# Nanobody variants against a MarR family regulator

The target is a MarR family transcriptional regulator from Desulfuromonadia.

Target sequence: MREKEQIPEVIDNFRRMFQAVGMLARAIEKETELTGPQLWAVKLLAQGAPMRVSELARQMYLKPATVVGIVDRLEMKELVTRRRSSKDRRAVDLELTALGKDLAGRSPEVAQVMLVEGLAALSDEEFRAAAEGLRQVVRILGADKIVPQPLHR

Starting nanobody, numbered sequentially along the chain: QVQLVESGGGSVQAGGSLRLSCAASGTTFLIQSMGWFRQAPGKEREGVAALKTFGGKTYYADSVKGRFTVSLDNAKNTVYLQMNSLKPEDTALYYCAAGLGRNLRYLMSGRANYWGQGTQVTVSA

Here is the predicted structure of the unmutated complex.
Amino acid sequence: MREKEQIPEVIDNFRRMFQAVGMLARAIEKETELTGPQLWAVKLLAQGAPMRVSELARQMYLKPATVVGIVDRLEMKELVTRRRSSKDRRAVDLELTALGKDLAGRSPEVAQVMLVEGLAALSDEEFRAAAEGLRQVVRILGADKIVPQPLHR
Amino acid sequence: QVQLVESGGGSVQAGGSLRLSCAASGTTFLIQSMGWFRQAPGKEREGVAALKTFGGKTYYADSVKGRFTVSLDNAKNTVYLQMNSLKPEDTALYYCAAGLGRNLRYLMSGRANYWGQGTQVTVSA
């Protein structure tokens, strides 16, 4: 067993993680009037548009039907448009509007994006340590069978 | 709910050095980028240097590259601008800025979420 005083610190760091996700979600809503998933879709489109709904759904780890609802809301807010593909007229490409691009650039960061960028910036040793630690916690909680969903508010 | 307070400005002879500090308070964990701007009399405010609060990425304007260094002390929630080899052209009011996003080019275009009051730097010939 590692030193016993280290367990409380580990537990506190879990508390910080959950609190930070909640605080970020509130900041997103306050600054943008979007939910976390809605803002995440905008930021993904800023990087990868034009994009099909199916590809956006794949990147968000959500079913296409769920993402259609997100896109509908974003289109109502004039942040996203649907356009027929010039190469395949049965296909619909998603694009950001000028308003959507501006929002993507000035909005608070989505927690999942922060984690992806932060993990990518770690050394190989730091990454392996973080990945192994998280894997063990998932096992301790019996959570390895949970189908993961995007981080929400 | 973030406040930024600059310090460290002053007068110095050309060739000298100064270190600016910007202490952040409030809900600082939300800050994903920080940077420094400057405004000389009669000129537009321009981005000088910036960094992401995690991951070590930095930006520098061409006019200061190699002379200025931006750094962050996370424990103190303080960003620094080390200014070396100062020139009279560096004379300006220097502002600290903070962004909620991680796009440094967007921050440096002047679209920061929070601004400090500024600290004066004067470089005499």

All structures and binding effects here, however plausible, are predictions rather than measurements.

## F29N/G55P/Y106I

True or false: F29N/G55P/Y106I is predicted to outperform the starting binder. False, it underperforms, so the start remains the template, the best design so far.

In the template, Phe29 of CDR1 rests on target Ala20 and Met23, and Tyr106 of CDR3 on target Gly105 and Arg106. The variant has no reliable pose. Losing both rings may hurt, as may stiffening CDR2 with proline.

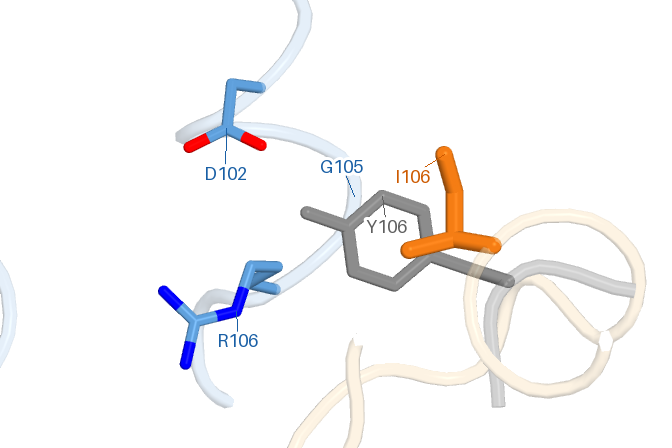
Y106I near target Asp102, Gly105 and Arg106, with the old side chain gray, the new one orange and target residues blue. Only one of the repeated predictions is pictured each time, with dashes for its possible hydrogen bonds; some don't hold up in repeat predictions, and the text doesn't count them.

## R102F/Y106S

True or false: R102F/Y106S weakens predicted binding. True, and the template stays.

Binder Arg102 lies against target Glu109 and forms a salt bridge with Glu117, which phenylalanine cannot do. Serine removes the ring at binder position 106. With the variant's placement uncertain, neither replacement can be singled out.

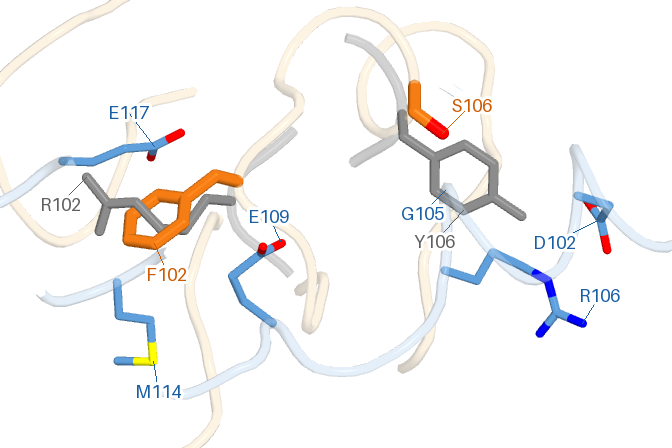
R102F/Y106S near target Gly105, Arg106, Glu109 and Glu117.

## G101T/Y106A

With G101T/Y106A, is the binder expected to hold on any differently? Not really, and the template is kept.

Binder Gly101 grazes target Ser107 and Glu109; threonine brushes more residues, all lightly. Binder Ala106 retains only a faint touch on target Gly105. The tyrosine ring seems dispensable here, unless threonine compensates.

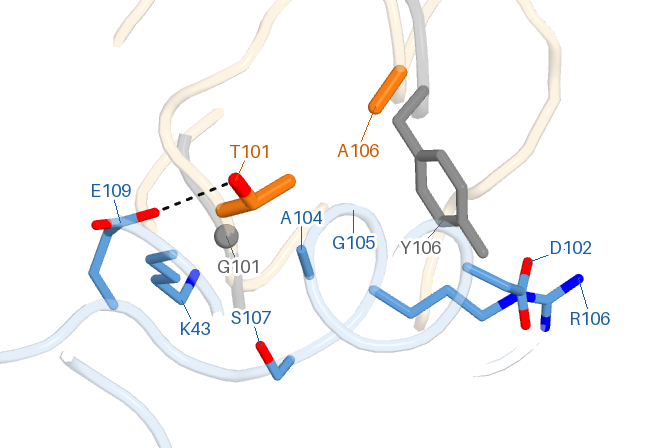
G101T/Y106A near target Gly105, Arg106, Ser107 and Glu109.

## G101L/R111A

True or false: G101L/R111A should beat the template in modelled binding. True, and it becomes the template.

Unlike glycine, binder Leu101 packs against target Arg106, whose long stem suits a hydrocarbon neighbour. Binder Ala111 gives up arginine's salt bridge to target Asp102, but also removes a positive charge near Arg106. Either replacement could help. Binder Gln32 also shifts from target Met114 to Pro108 and the Glu109 backbone, while binder Phe54 moves from target Gly118 to Met114.

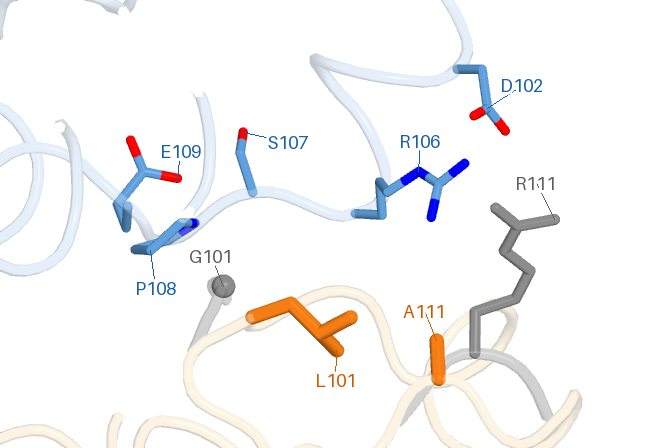
G101L/R111A near target Asp102, Arg106, Ser107 and Glu109.

## G55N/L100T

True or false: G55N/L100T makes a weaker binder in the prediction. True, far weaker, so the template stands.

Binder Leu100 leans on target Glu31, while binder Gly55 makes no steady contact. No dependable pose emerges for the variant. Threonine may lose packing, or asparagine may disturb CDR2.

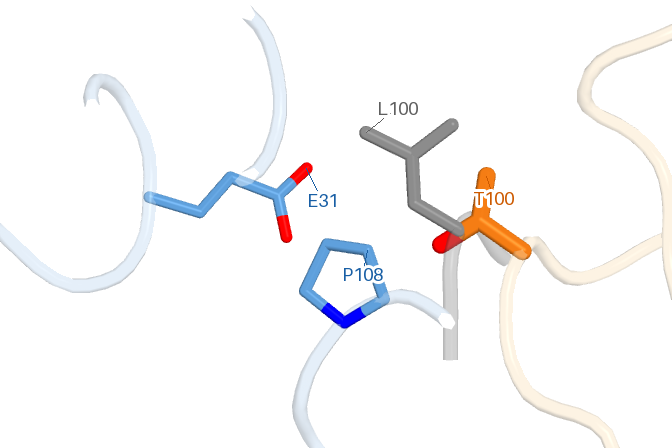
L100T near target Glu31 and Pro108.

## L100T/R102S

Does L100T/R102S change the computed grip? Yes, it holds far better and takes over as the template.

Binder Thr100 hydrogen-bonds to target Glu31, a polar match that leucine lacks. Binder Ser102 only skims target Lys43, Ser107 and Glu109, surrendering arginine's salt bridge to Glu117. Binder Lys52 now supplies that bridge, and Phe54 gains contact with target Glu109 and Glu117. Shrinking Arg102 may make room for CDR2. Since L100T appears here too, suspicion for the previous loss leans toward G55N.

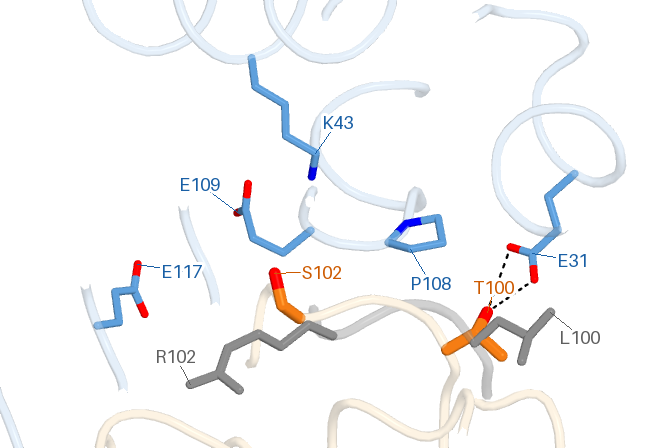
L100T/R102S near target Glu31, Lys43, Glu109 and Glu117.

## T100H/Y106T

True or false: T100H/Y106T would outperform the template in predicted binding. False, they roughly tie, and the template is unchanged.

Binder His100 preserves the hydrogen bond to target Glu31 and adds packing. Binder Thr106 loses tyrosine's contact with target Asp102 but still meets Gly105 and Arg106, bonding to the Gly105 backbone. Both positions appear to allow some variety.

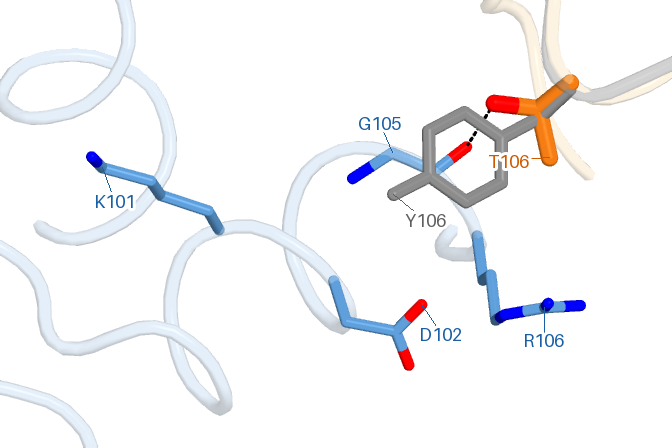
Y106T near target Asp102, Gly105 and Arg106.

## F54L/G55N

True or false: F54L/G55N lowers expected affinity. True, sharply, and the template remains.

Binder Phe54 spans target Glu109, Met114 and Glu117, whereas leucine reaches only Met114. Binder Asn55 loses glycine's light contacts, and the bridge from binder Lys52 to target Glu117 disappears. A broad ring probably suits this surface, though Asn55, now present in two large losses, may be responsible.

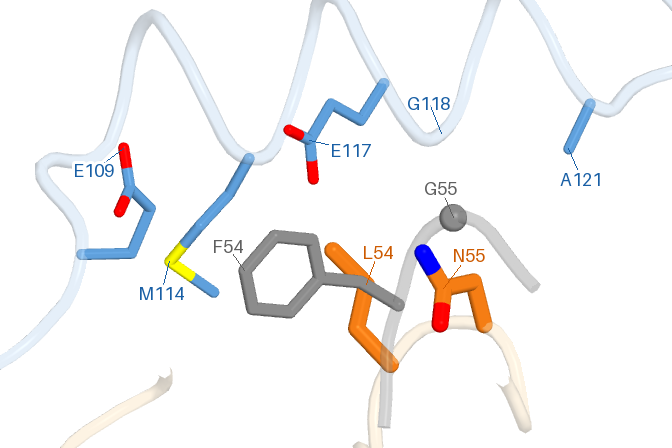
F54L/G55N near target Glu109, Met114, Glu117 and Gly118.

## L30S/L101P/Y106D

If we swap in L30S/L101P/Y106D, does the modelled hold change? Yes, it is much weaker, so we keep the template.

Binder Ser30 abandons leucine's contacts with target Leu24 and Ala27. Binder Pro101 still meets target Arg106, while binder Asp106 trades tyrosine's packing for a bond to the Arg106 backbone. Binder Ser102 gains hydrogen bonds to target Ser107, but the lost nonpolar contact may matter more.

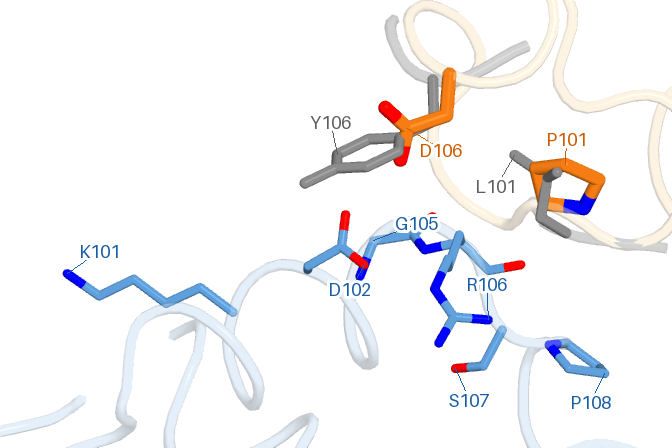
L101P/Y106D near target Asp102, Gly105, Arg106 and Ser107.

## Q32R/T100W

True or false: Q32R/T100W is predicted to bind better than the template. False, it does far worse and is dropped.

Binder Gln32 sits on target Pro108 and Glu109, bonding to the latter's backbone, and binder Thr100 bonds to target Glu31. Larger side chains may crowd these sites, but the variant's pose is too uncertain to tell.

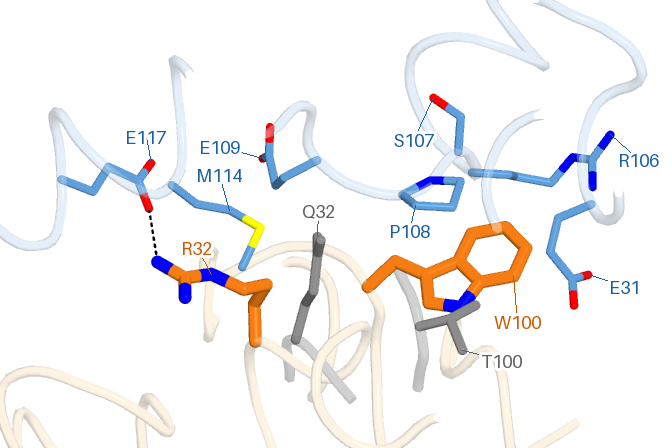
Q32R/T100W near target Glu31, Pro108 and Glu109.

## L30I/S102R/A111R

True or false: L30I/S102R/A111R weakens computed binding. True, greatly, and the template carries on.

Isoleucine alters the shape facing target Leu24 and Ala27, and both original arginines return at lightly touching positions. The variant cannot be placed with confidence. Restoring them may undo earlier gains, although isoleucine could contribute.

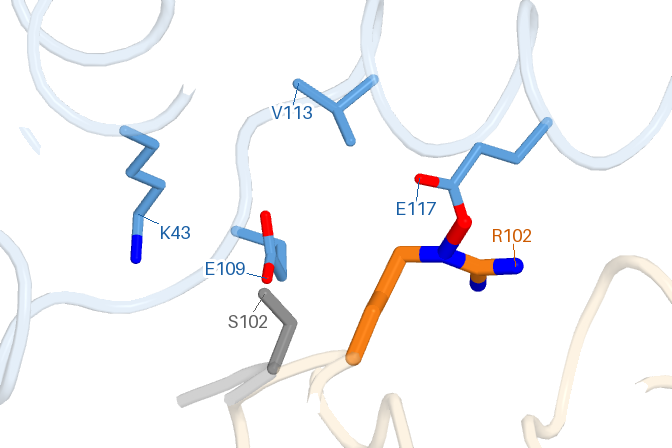
S102R near target Lys43, Glu109 and Glu117.

## S102Q/A111P

Is S102Q/A111P expected to alter the binder's hold? Yes, it loses a great deal, leaving the template in place.

Binder Gln102 presses on target Glu109 more than serine does, and binder Pro111 loses alanine's slight touch on target Arg106. These contacts do not explain so large a drop; proline may distort CDR3.

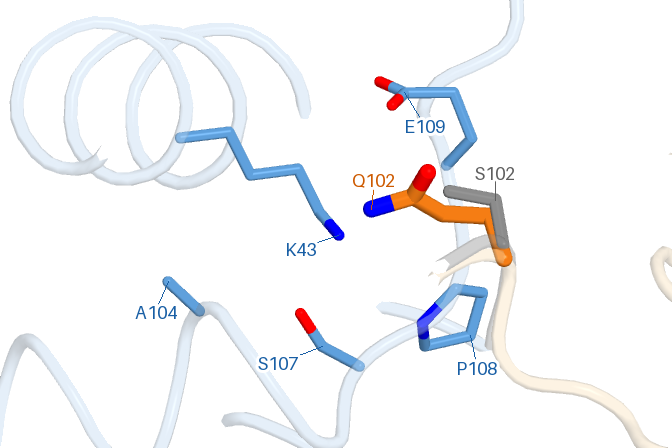
S102Q near target Lys43, Ser107 and Glu109.

## L101T/S102R

True or false: L101T/S102R would surpass the template in modelled affinity. False, it falls far short and is set aside.

Binder Thr101 exchanges leucine's packing on target Arg106 for a bond to the Gly105 backbone. Binder Arg102 regains its bridge to target Glu117, but binder Phe54 loses contact there. Arginine may compete with CDR2, and the lost leucine may add to the cost.

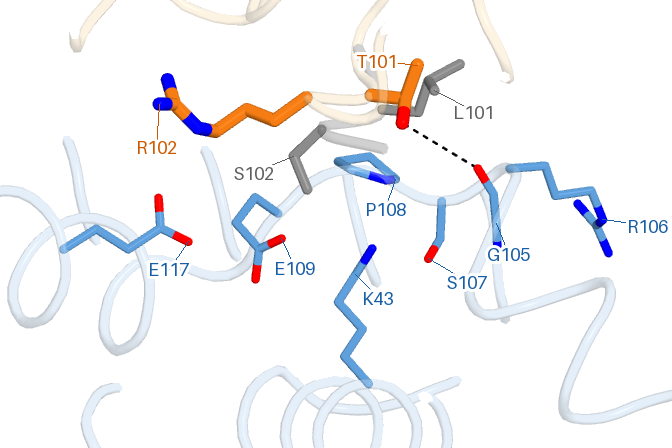
L101T/S102R near target Gly105, Arg106, Glu109 and Glu117.

## T100Y/S102Y/A111E

True or false: T100Y/S102Y/A111E reduces predicted binding. True, by a wide margin, and the template is retained.

Binder Tyr100 touches target Glu31 without threonine's hydrogen bond. Binder Tyr102 lies against target Glu109, and binder Glu111 forms a salt bridge with target Arg106. The two bulky rings may cost more than that bridge provides.

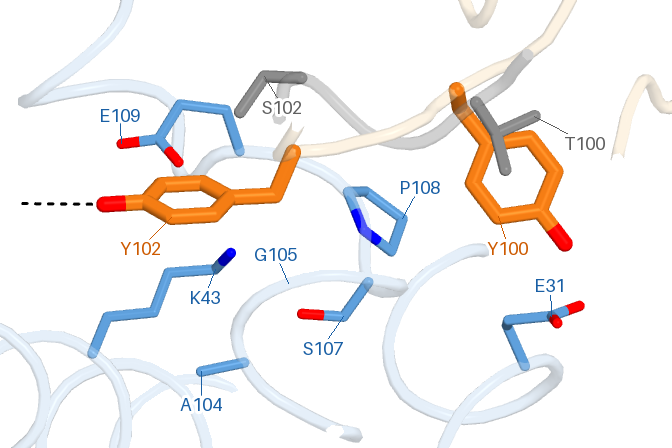
T100Y/S102Y near target Glu31, Lys43 and Glu109.

## L30Y/F54Y/G55S

With L30Y/F54Y/G55S, does the computed hold differ? Yes, it improves, and this variant becomes the template.

Binder Tyr30 covers target Met23 and Ala27 instead of Leu24 and Ala27. Binder Tyr54 keeps phenylalanine's three partners, and Ser55 turns glycine's light touch on target Glu117 into packing. Binder Gln32 regains target Met114, while binder Ser102 meets target Glu109 and bonds backbone to backbone with Ser107. The fit seems closer, but no single replacement can be credited.

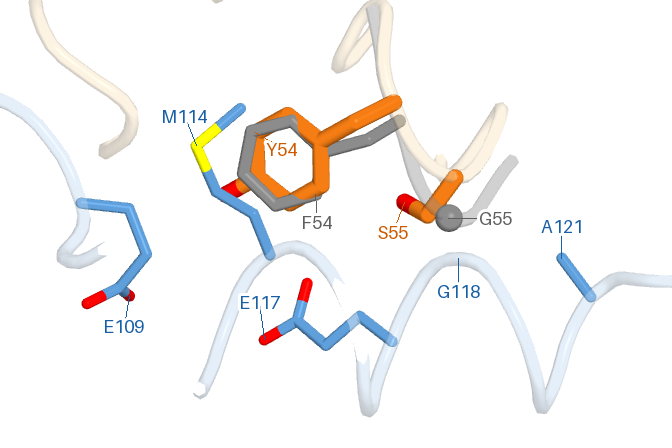
F54Y/G55S near target Glu109, Met114 and Glu117.

## What the target wants

The best design carries L30Y/F54Y/G55S/L100T/G101L/R102S/R111A. Its modelled interface is confident, and it is predicted to bind far better than the start.

Final sequence: QVQLVESGGGSVQAGGSLRLSCAASGTTFYIQSMGWFRQAPGKEREGVAALKTYSGKTYYADSVKGRFTVSLDNAKNTVYLQMNSLKPEDTALYYCAAGTLSNLRYLMSGAANYWGQGTQVTVSA

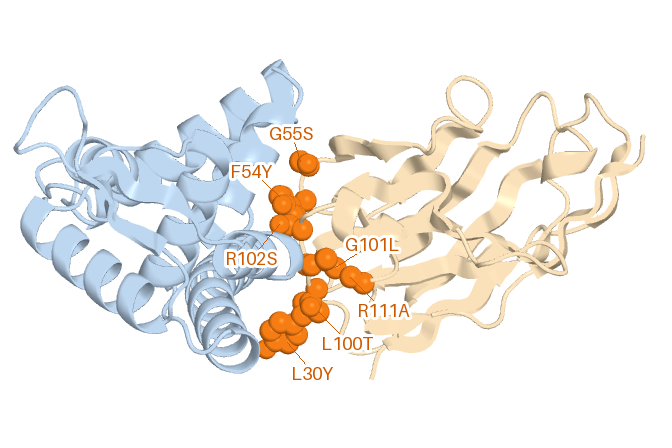
The final complex, with the target pale blue, the binder pale orange and side chains differing from the start as orange spheres.

Because replacements always come in groups, these preferences are inferences. In CDR1, the predictions favor large hydrophobic or aromatic side chains at 29 and 30 against target Ala20, Met23 and Ala27, with Gln32 bonding to the target's Glu109 backbone. In CDR2, they favor Lys52 pairing with target Glu117, a ring at 54 over target Glu109, Met114 and Glu117, and a small residue at 55.

In CDR3, they favor leucine at 101 against target Arg106, serine at 102 beside the target's Ser107 loop, and alanine at 111. Position 100 accepts threonine or histidine facing target Glu31, though that bond is not among the final design's main contacts. Binder Tyr106 covers target Asp102, Gly105 and Arg106 but appears replaceable.

The predictions discourage Asn55, large rings at 100, bulky residues at 102 and prolines in these loops. An added salt bridge or hydrogen bond does not ensure better predicted binding, especially when nearby packing is lost.